# Changing a nanobody against an indenyl-propanoyl:CoA ligase

The target is 3-[(3aS,4S,7aS)-7a-methyl-1,5-dioxo-octahydro-1H-inden-4-yl]propanoyl:CoA ligase from Synergistetes bacterium ADurb.BinA166.

Target sequence (possibly a single domain): MYPQEVEAILQTHPAIEQAIVVGIPHQVNGEVPKAYVKKKQGESLTPREVIDFCKKHLAHYKVPRSVEFIDAFPLSSTGKVLRRMLKKEAASNV

Starting nanobody, numbered sequentially: QVQLQESGGGLVQPGGSLRLSCAASGSISSFLFMGWYRQDPGKGRELVALIYGTGSTRYAGSVKGRFTISRDNAKNTVYLEMSSLKPEDTAVYYCNAKRVDEDGDLERFWGQGTQVTVSS

Co-folded model of the target and the binder:
Amino acid sequence: MYPQEVEAILQTHPAIEQAIVVGIPHQVNGEVPKAYVKKKQGESLTPREVIDFCKKHLAHYKVPRSVEFIDAFPLSSTGKVLRRMLKKEAASNV
Amino acid sequence: QVQLQESGGGLVQPGGSLRLSCAASGSISSFLFMGWYRQDPGKGRELVALIYGTGSTRYAGSVKGRFTISRDNAKNTVYLEMSSLKPEDTAVYYCNAKRVDEDGDLERFWGQGTQVTVSS
């Protein structure tokens, strides 16, 4: 699974500023995608709307199984998103 | 390595129609999406229309119902049919595409742009 593919599609959505997709463990499929989404300022968006957008533009198995909104991504000292922290958090909630 | 070449821009009267073409130098069948952005001088680029690998489409609200995006995979070309053109549609229109390469990295492609001018 290429998280960058799902992220690129999500970032074409008019209400999404940035999206980070991580794989989380799944008993049947090995890993399934979870999306962390930062909304653009003043925009209204629900997890259902994000999933429906993905269903329209992605093959079914690439559609995120869950969506979580986040106000700010955890960043390194150089401004890079700490994907490992998001992946660890996502895995412990499954 | 894939190059995008726009054509079909020009001067047209309000209410007129134009067809933009974006020819790729290689296969477009693996692209995540292709589409069109436009830019007024001194402003950022605004999304106009996208066509995704699934064949689904997305339009900016300002062009919905007036513009149609389509693709021809055999000709490696994406089209933008523009009708009911308004002076507000005047801009440089850029073809854009994105895919995942063999290493799993994103590749972005932009054309050089084609001018569309709508004036009486």

All structures and effects on binding here are computed by a model, and none is measured.

## Step 1: Y52L+S56N

The starting nanobody is the first template. In its CDR2, Tyr52 packs against the target's Ile9, Thr12 and His57 and hydrogen-bonds to Thr12. The binder's Ser56 rests against target Lys56, hydrogen-bonding to its backbone and to His57.

The pair is predicted to impair binding severely, with no reliable pose. Leucine lacks tyrosine's ring and hydroxyl, and asparagine may be too long for serine's bonding geometry. Either could be responsible, and the template stays.

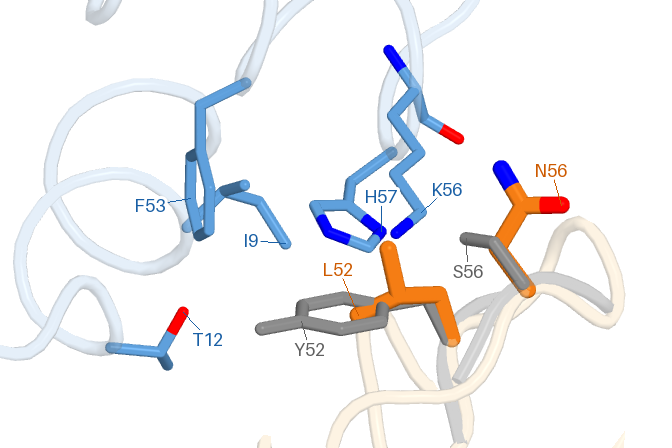
Y52L+S56N overlaid on the template pose, with old side chains gray, new ones orange, and target Ile9, Thr12, Phe53, Lys56 and His57 blue. Here and below, any dashes link polar atoms that lie close in one sampled model; the description keeps to bonds found in a majority of the models.

## Step 2: L50Y+G104N+D105N

The binder's Leu50, in CDR2, lies against target Thr12. In CDR3, Gly104 grazes the target's Tyr2 and Gln4, while Asp105 has no steady partner.

Predicted binding is greatly impaired, so the changes are dropped. The model cannot place this variant confidently. Tyrosine might crowd Thr12, though the two loop changes could also contribute.

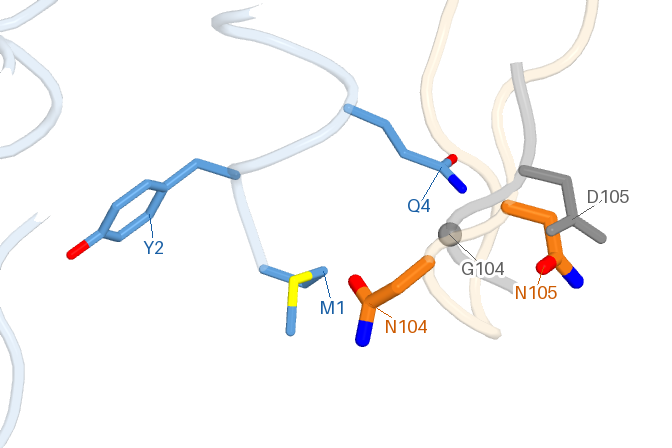
G104N and D105N beside target Met1, Tyr2 and Gln4.

## Step 3: L32Y+Y52I

Leu32 in CDR1 packs against the target's Glu5, and Tyr52 spans target Ile9, Thr12 and His57.

These changes are predicted to impair binding heavily and are not kept. No dependable complex emerges. Isoleucine keeps position 52 hydrophobic but cannot hydrogen-bond to Thr12, and a ring at 32 may need too much room.

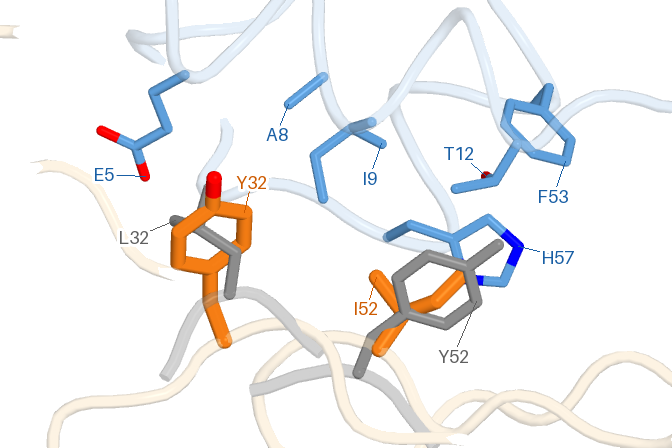
L32Y+Y52I on the template pose, near target Glu5, Ile9, Thr12 and His57.

## Step 4: Y52D+L106N

Alongside Tyr52, with its three target partners, this step changes CDR3's Leu106, which covers the target's Gln4 and Ala8.

The model predicts a major impairment of binding and finds no convincing pose. Both changes replace largely nonpolar surface with short polar groups, which are probably costly to bury against a helix. The template stands.

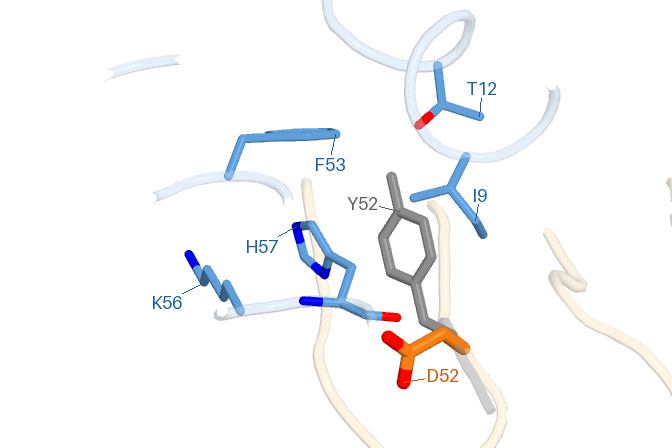
Y52D on the template pose, near target Ile9, Thr12 and His57.

## Step 5: T54V+T57S

In CDR2, Thr54 sits against the target's His57 and Leu58. Its neighbor Thr57 only brushes target Lys56 and His57.

This combination is predicted to improve binding and becomes the template. Val54 keeps both contacts, Ser57 just skims His57, and the binder's Arg58 loses its contact with target Pro14. Valine has threonine's shape with a methyl in place of the hydroxyl, which plausibly suits a spot beside leucine. T57S may share the credit.

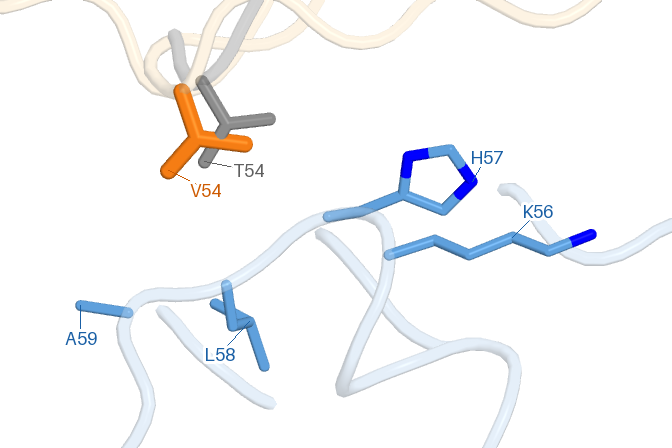
T54V next to target Lys56, His57, Leu58 and Ala59.

## Step 6: Y52S+V100H

Tyr52 gives up its ring over target Ile9, Thr12 and His57. Val100, in CDR3, packs against the target's Tyr2 and Glu5.

Binding is predicted to be badly impaired, and the variant is discarded. Its placement is uncertain. Serine retains a hydroxyl but probably cannot reach as far as tyrosine, while histidine adds bulk and polarity at 100.

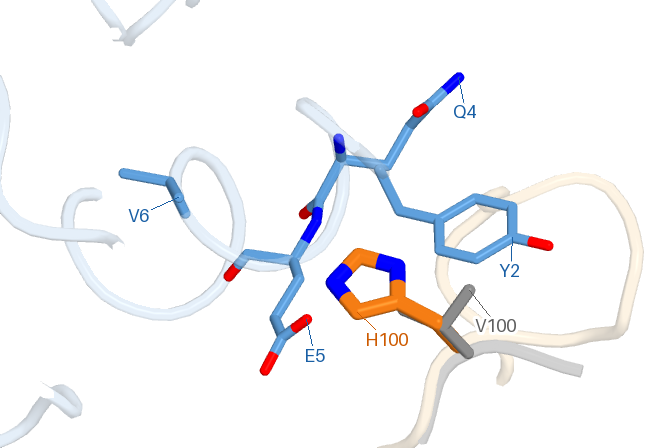
V100H on the template pose, beside target Tyr2, Gln4 and Glu5.

## Step 7: L50M+R58K

Both old residues meet target Thr12: Leu50 packs against it and Arg58 hydrogen-bonds to its backbone. Arg58 also lies against target Phe53.

Although chemically conservative, the changes are predicted to impair binding sharply and are set aside. With no trustworthy pose, contacts cannot explain why. Methionine might fit Thr12 less snugly, or lysine might sit poorly beside Phe53.

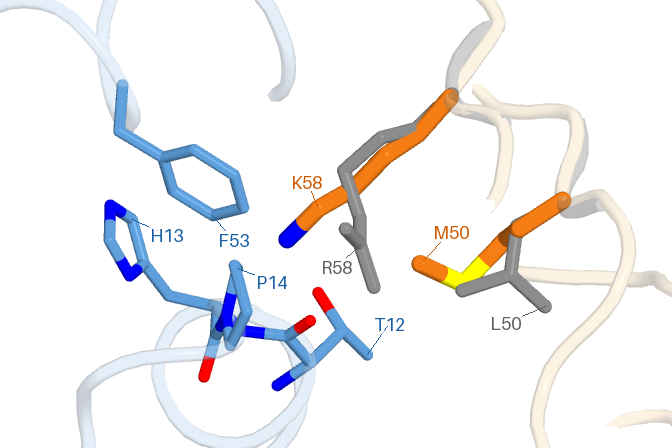
L50M+R58K on the template pose, near target Thr12, Pro14 and Phe53.

## Step 8: L32R+R58K+G104P

Leu32 contacts target Glu5, Arg58 contacts Thr12 and Phe53, and Gly104 sits at the fringe by Tyr2 and Gln4.

A large impairment of binding is predicted, leaving the template in place. Arginine at 32 could in principle pair with Glu5, but no credible pose appears. Proline may distort CDR3, and R58K is again a suspect.

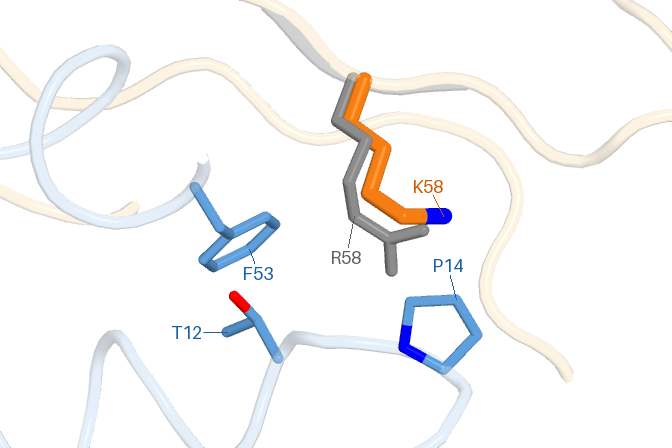
R58K on the template pose, near target Thr12, Pro14 and Phe53.

## Step 9: S56T+R58E+L106S

Ser56 hydrogen-bonds to the target's Lys56 backbone and His57. Arg58 meets target Thr12 and Phe53, and Leu106 covers Gln4 and Ala8.

Predicted binding is essentially unchanged, so the template is retained. Thr56 keeps both hydrogen bonds and packs against Lys56. Glu58 gives up the Thr12 bond but forms a salt bridge with Lys56, packs against Phe53 and His57, and hydrogen-bonds to His57.

Ser106 makes no lasting contact, though the binder's Lys98 now reaches target Ala8. The binder's Phe33 loses target Ile9, and Val100 loses Tyr2. Gains and losses may cancel, and neither Arg58 nor Leu106 appears indispensable.

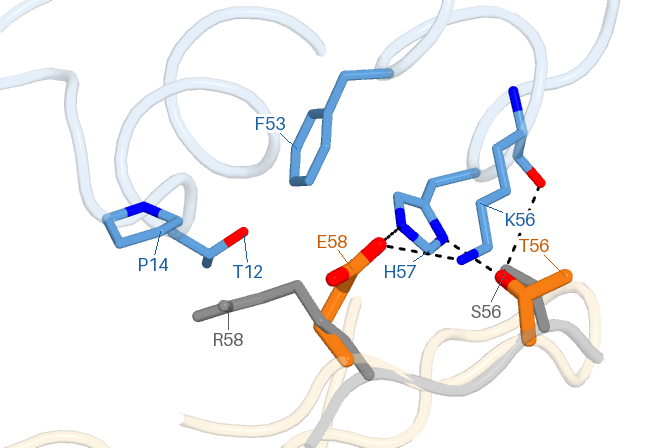
R58E and S56T with target Thr12, Phe53, Lys56 and His57.

## Step 10: F33T+G104P

Phe33 in CDR1 lies on the target's helix at Ile9 and Thr12, while Gly104 hardly reaches Tyr2 and Gln4.

The changes are predicted to impair binding drastically and go no further. The model settles on no clear pose. Threonine probably leaves much of the ring's space empty, although proline is a second possible cause.

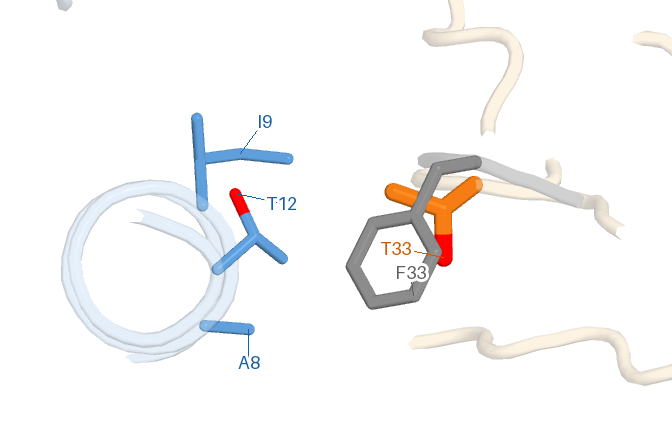
F33T beside target Ala8, Ile9 and Thr12.

## Step 11: S56T+D103M

Ser56 holds its two hydrogen bonds to target Lys56 and His57. Asp103 in CDR3 has no consistent target contact.

Here binding is predicted to be strongly impaired, with no reliable pose, and the template stays. The contacts do not explain this. Thr56 is tolerated in step 9, so suspicion falls on D103M or on threonine's different neighbors.

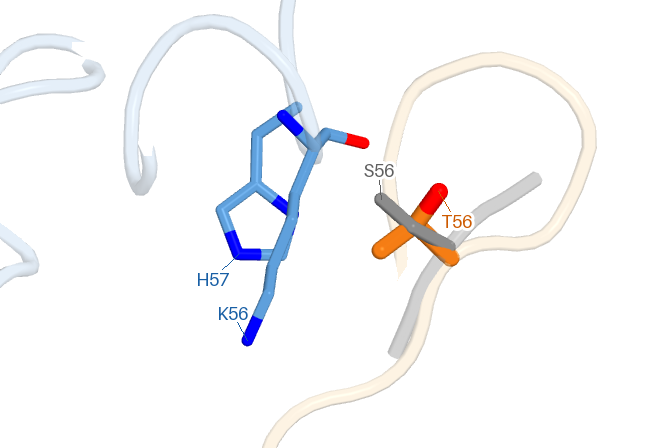
S56T on the template pose, next to target Lys56 and His57.

## Step 12: L32R+G104N+L106M

All three positions face the target's N-terminal stretch: Leu32 at Glu5, Gly104 loosely at Tyr2 and Gln4, and Leu106 at Gln4 and Ala8.

The trio is predicted to impair binding greatly and is rejected. No binding mode stands out. L32R and G104N each appear in an earlier unfavorable variant, but neither is tested alone.

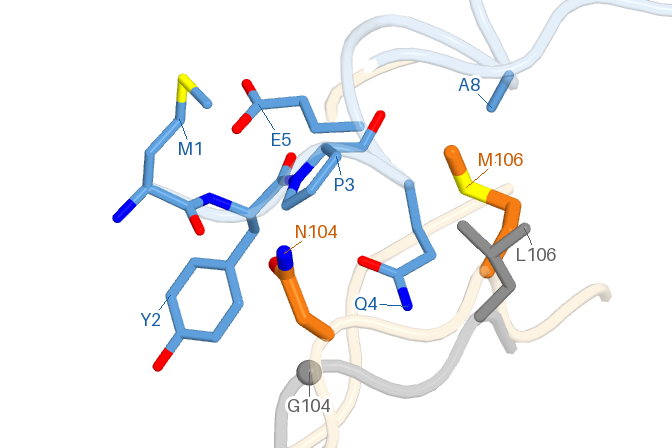
L106M and G104N on the template pose, near target Tyr2, Gln4 and Ala8.

## Step 13: S56H+S57L+G104D

Ser56 bonds to target Lys56 and His57, Ser57 skims His57, and Gly104 lightly touches Tyr2 and Gln4.

Predicted binding is severely impaired, and nothing carries forward. The pose is unresolved. Histidine probably cannot reproduce a small hydroxyl's close hydrogen bonds, and aspartate may be unwelcome near the target's acidic Glu5.

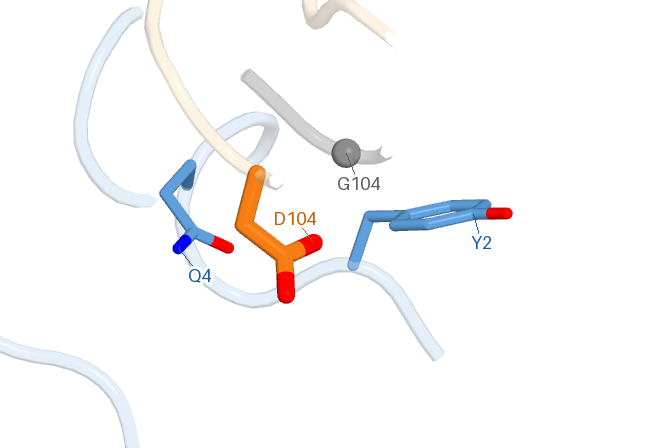
G104D on the template pose, beside target Tyr2 and Gln4.

## Step 14: F33S+L106M

Phe33 covers target Ile9 and Thr12, and Leu106 covers Gln4 and Ala8 on the same helix.

The model predicts heavily impaired binding and offers no firm pose. Since position 106 tolerates serine in step 9, losing the ring at 33 seems the likelier cause. The template is unchanged.

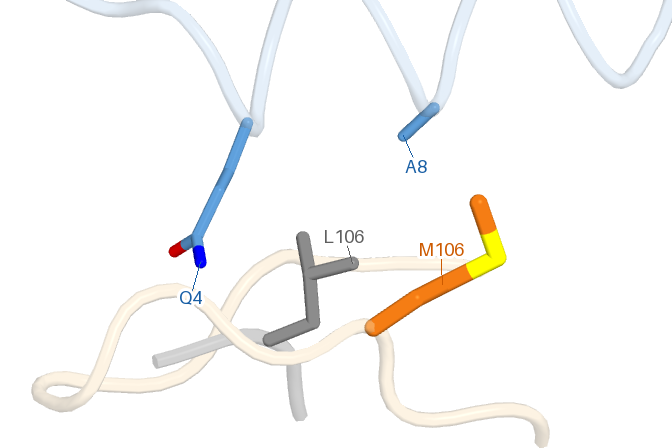
L106M next to target Gln4 and Ala8.

## Step 15: Y52N+V54W+L106F

Tyr52 and Val54 share the target's His57, with Tyr52 also on Ile9 and Thr12 and Val54 on Leu58. Leu106 meets target Gln4 and Ala8.

This set is predicted to impair binding by a wide margin and is dropped. It cannot be placed with confidence. Asparagine likely underfills tyrosine's space, while the two new aromatic side chains may overfill theirs.

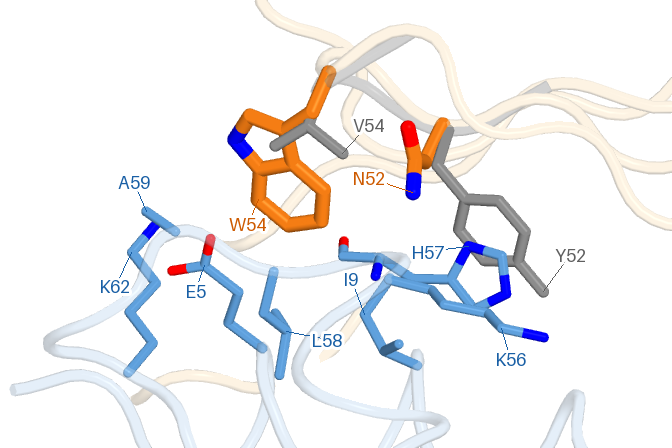
V54W and Y52N on the template pose, near target Ile9, His57 and Leu58.

## Step 16: F33Y+S56N+G104R

Phe33 packs against target Ile9 and Thr12, Ser56 bonds to Lys56 and His57, and Gly104 grazes Tyr2 and Gln4.

Binding is predicted to be sharply impaired, so the template holds. There is no convincing pose to inspect. A hydroxyl at 33 might be buried without a partner, but S56N, also present in step 1, and G104R remain candidates.

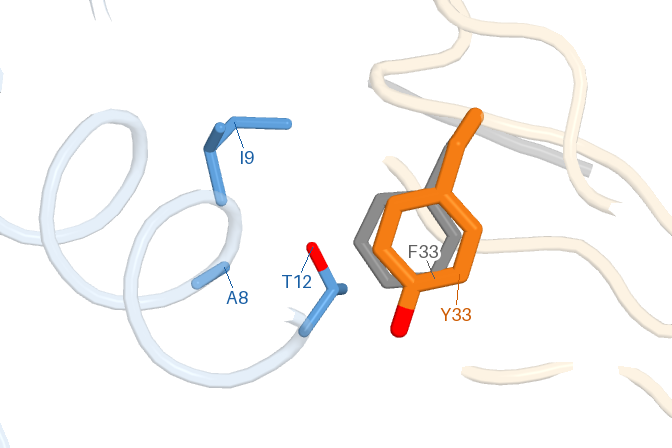
F33Y beside target Ala8, Ile9 and Thr12.

## Step 17: G53S+V100L+G104K

Gly53 in CDR2 has no steady target contact. Val100 packs against the target's Tyr2 and Glu5, and Gly104 makes only glancing contact with Tyr2 and Gln4.

Together these are predicted to improve binding, giving a new template. Leu100 now packs against Gln4 and Glu5, Lys104 lies against Gln4, and Ser53 still has no regular partner. The binder's Phe33 gains target Ala8, while Leu106 loses Gln4. Longer side chains may cover the start of the helix better, though no change is isolated.

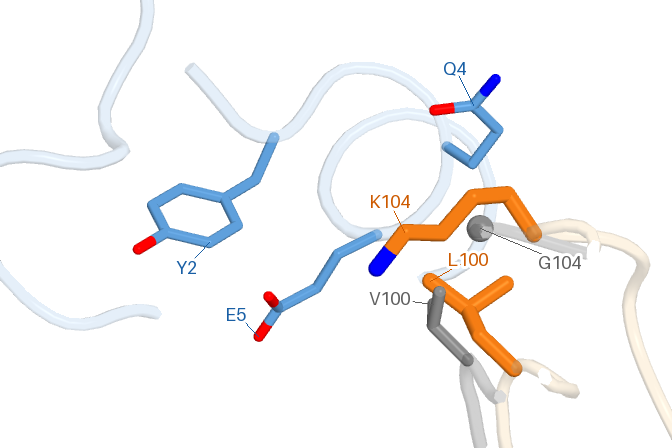
V100L and G104K with target Tyr2, Gln4 and Glu5.

## Step 18: L50S+V54L

Leu50 rests on target Thr12, and Val54 on His57 and Leu58.

The pair is predicted to impair binding substantially, with no dependable pose, and is not kept. Serine may leave a gap over Thr12. Leucine is longer than valine and branches farther out, so it may fit position 54 poorly despite being hydrophobic.

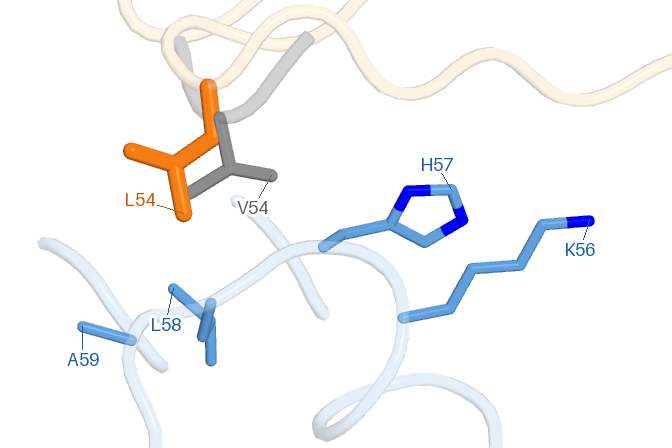
V54L beside target Lys56, His57, Leu58 and Ala59.

## Step 19: R58L+K98V

Arg58 hydrogen-bonds to the backbone of target Thr12 and packs against Phe53. Lys98, in CDR3, has no steady partner in this template.

The changes are predicted to improve binding and are kept. Leu58 retains Phe53 without the hydrogen bond, and Val98 makes no stable contact. Leu100 moves from target Gln4 and Glu5 to Tyr2, which Lys104 also now meets. Tyr52 loses its packing against Thr12 but keeps the hydrogen bond.

Leucine may suit Phe53 by supplying nonpolar surface without a charge to bury. K98V could also help indirectly by reshaping CDR3.

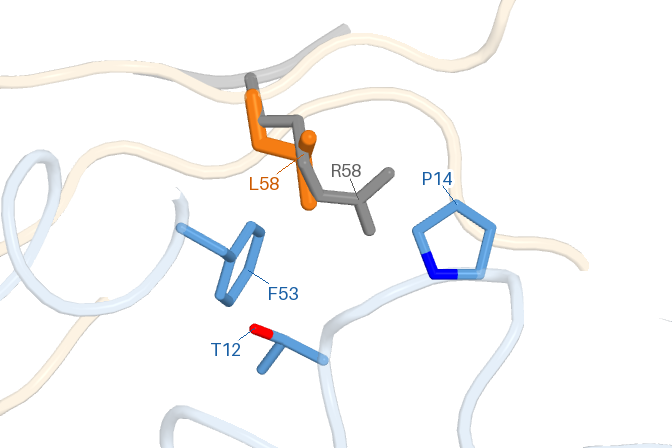
R58L near target Thr12, Pro14 and Phe53.

## The resulting design

The best design is the step 19 variant, carrying G53S+T54V+T57S+R58L+K98V+V100L+G104K. Its predicted binding is much better than the starting nanobody's, and the modelled interface is moderately confident.

Final sequence: QVQLQESGGGLVQPGGSLRLSCAASGSISSFLFMGWYRQDPGKGRELVALIYSVGSSLYAGSVKGRFTISRDNAKNTVYLEMSSLKPEDTAVYYCNAVRLDEDKDLERFWGQGTQVTVSS

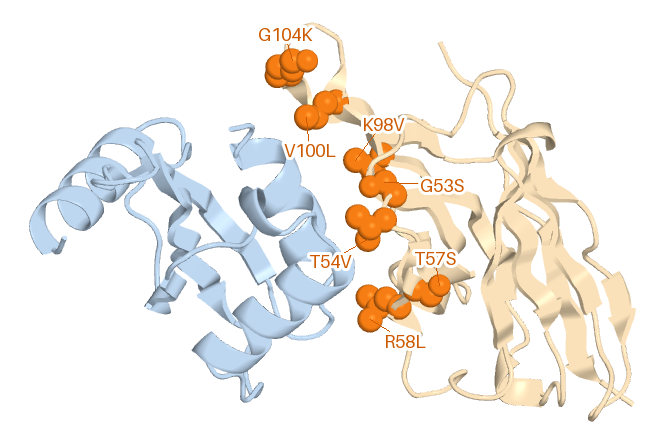
The final complex, with the target pale blue, the binder pale orange and side chains that differ from the start as orange spheres.

## What this target wants

The predictions favor aromatic coverage of the target's first helix. The binder's Phe33 covers Ala8, Ile9 and Thr12, while Tyr52 packs against Ile9 and His57 and hydrogen-bonds to Thr12. Leucines at 32 and 50 flank them, on target Glu5 and Thr12. Every variant that replaces one of these four fares far worse in prediction, though always with other changes present.

Around target Phe53 to Leu58, the favored binder has a compact valine at 54, a small hydroxyl at 56 for the Lys56 backbone and His57, and leucine at 58 against Phe53. Glutamate at 58 is tolerated in one combination, where it pairs with Lys56. In CDR3, the predictions favor Leu100 and Lys104 against target Tyr2, with a more replaceable Leu106 on Ala8.

They argue against losing the rings at 33 and 52, enlarging 54 or 56 much, or placing lysine at 58. Similar chemistry is no guarantee either, since arginine at 104 appears in an unfavorable variant and lysine in a favorable one. Because every step combines changes, these preferences for individual positions remain inferences.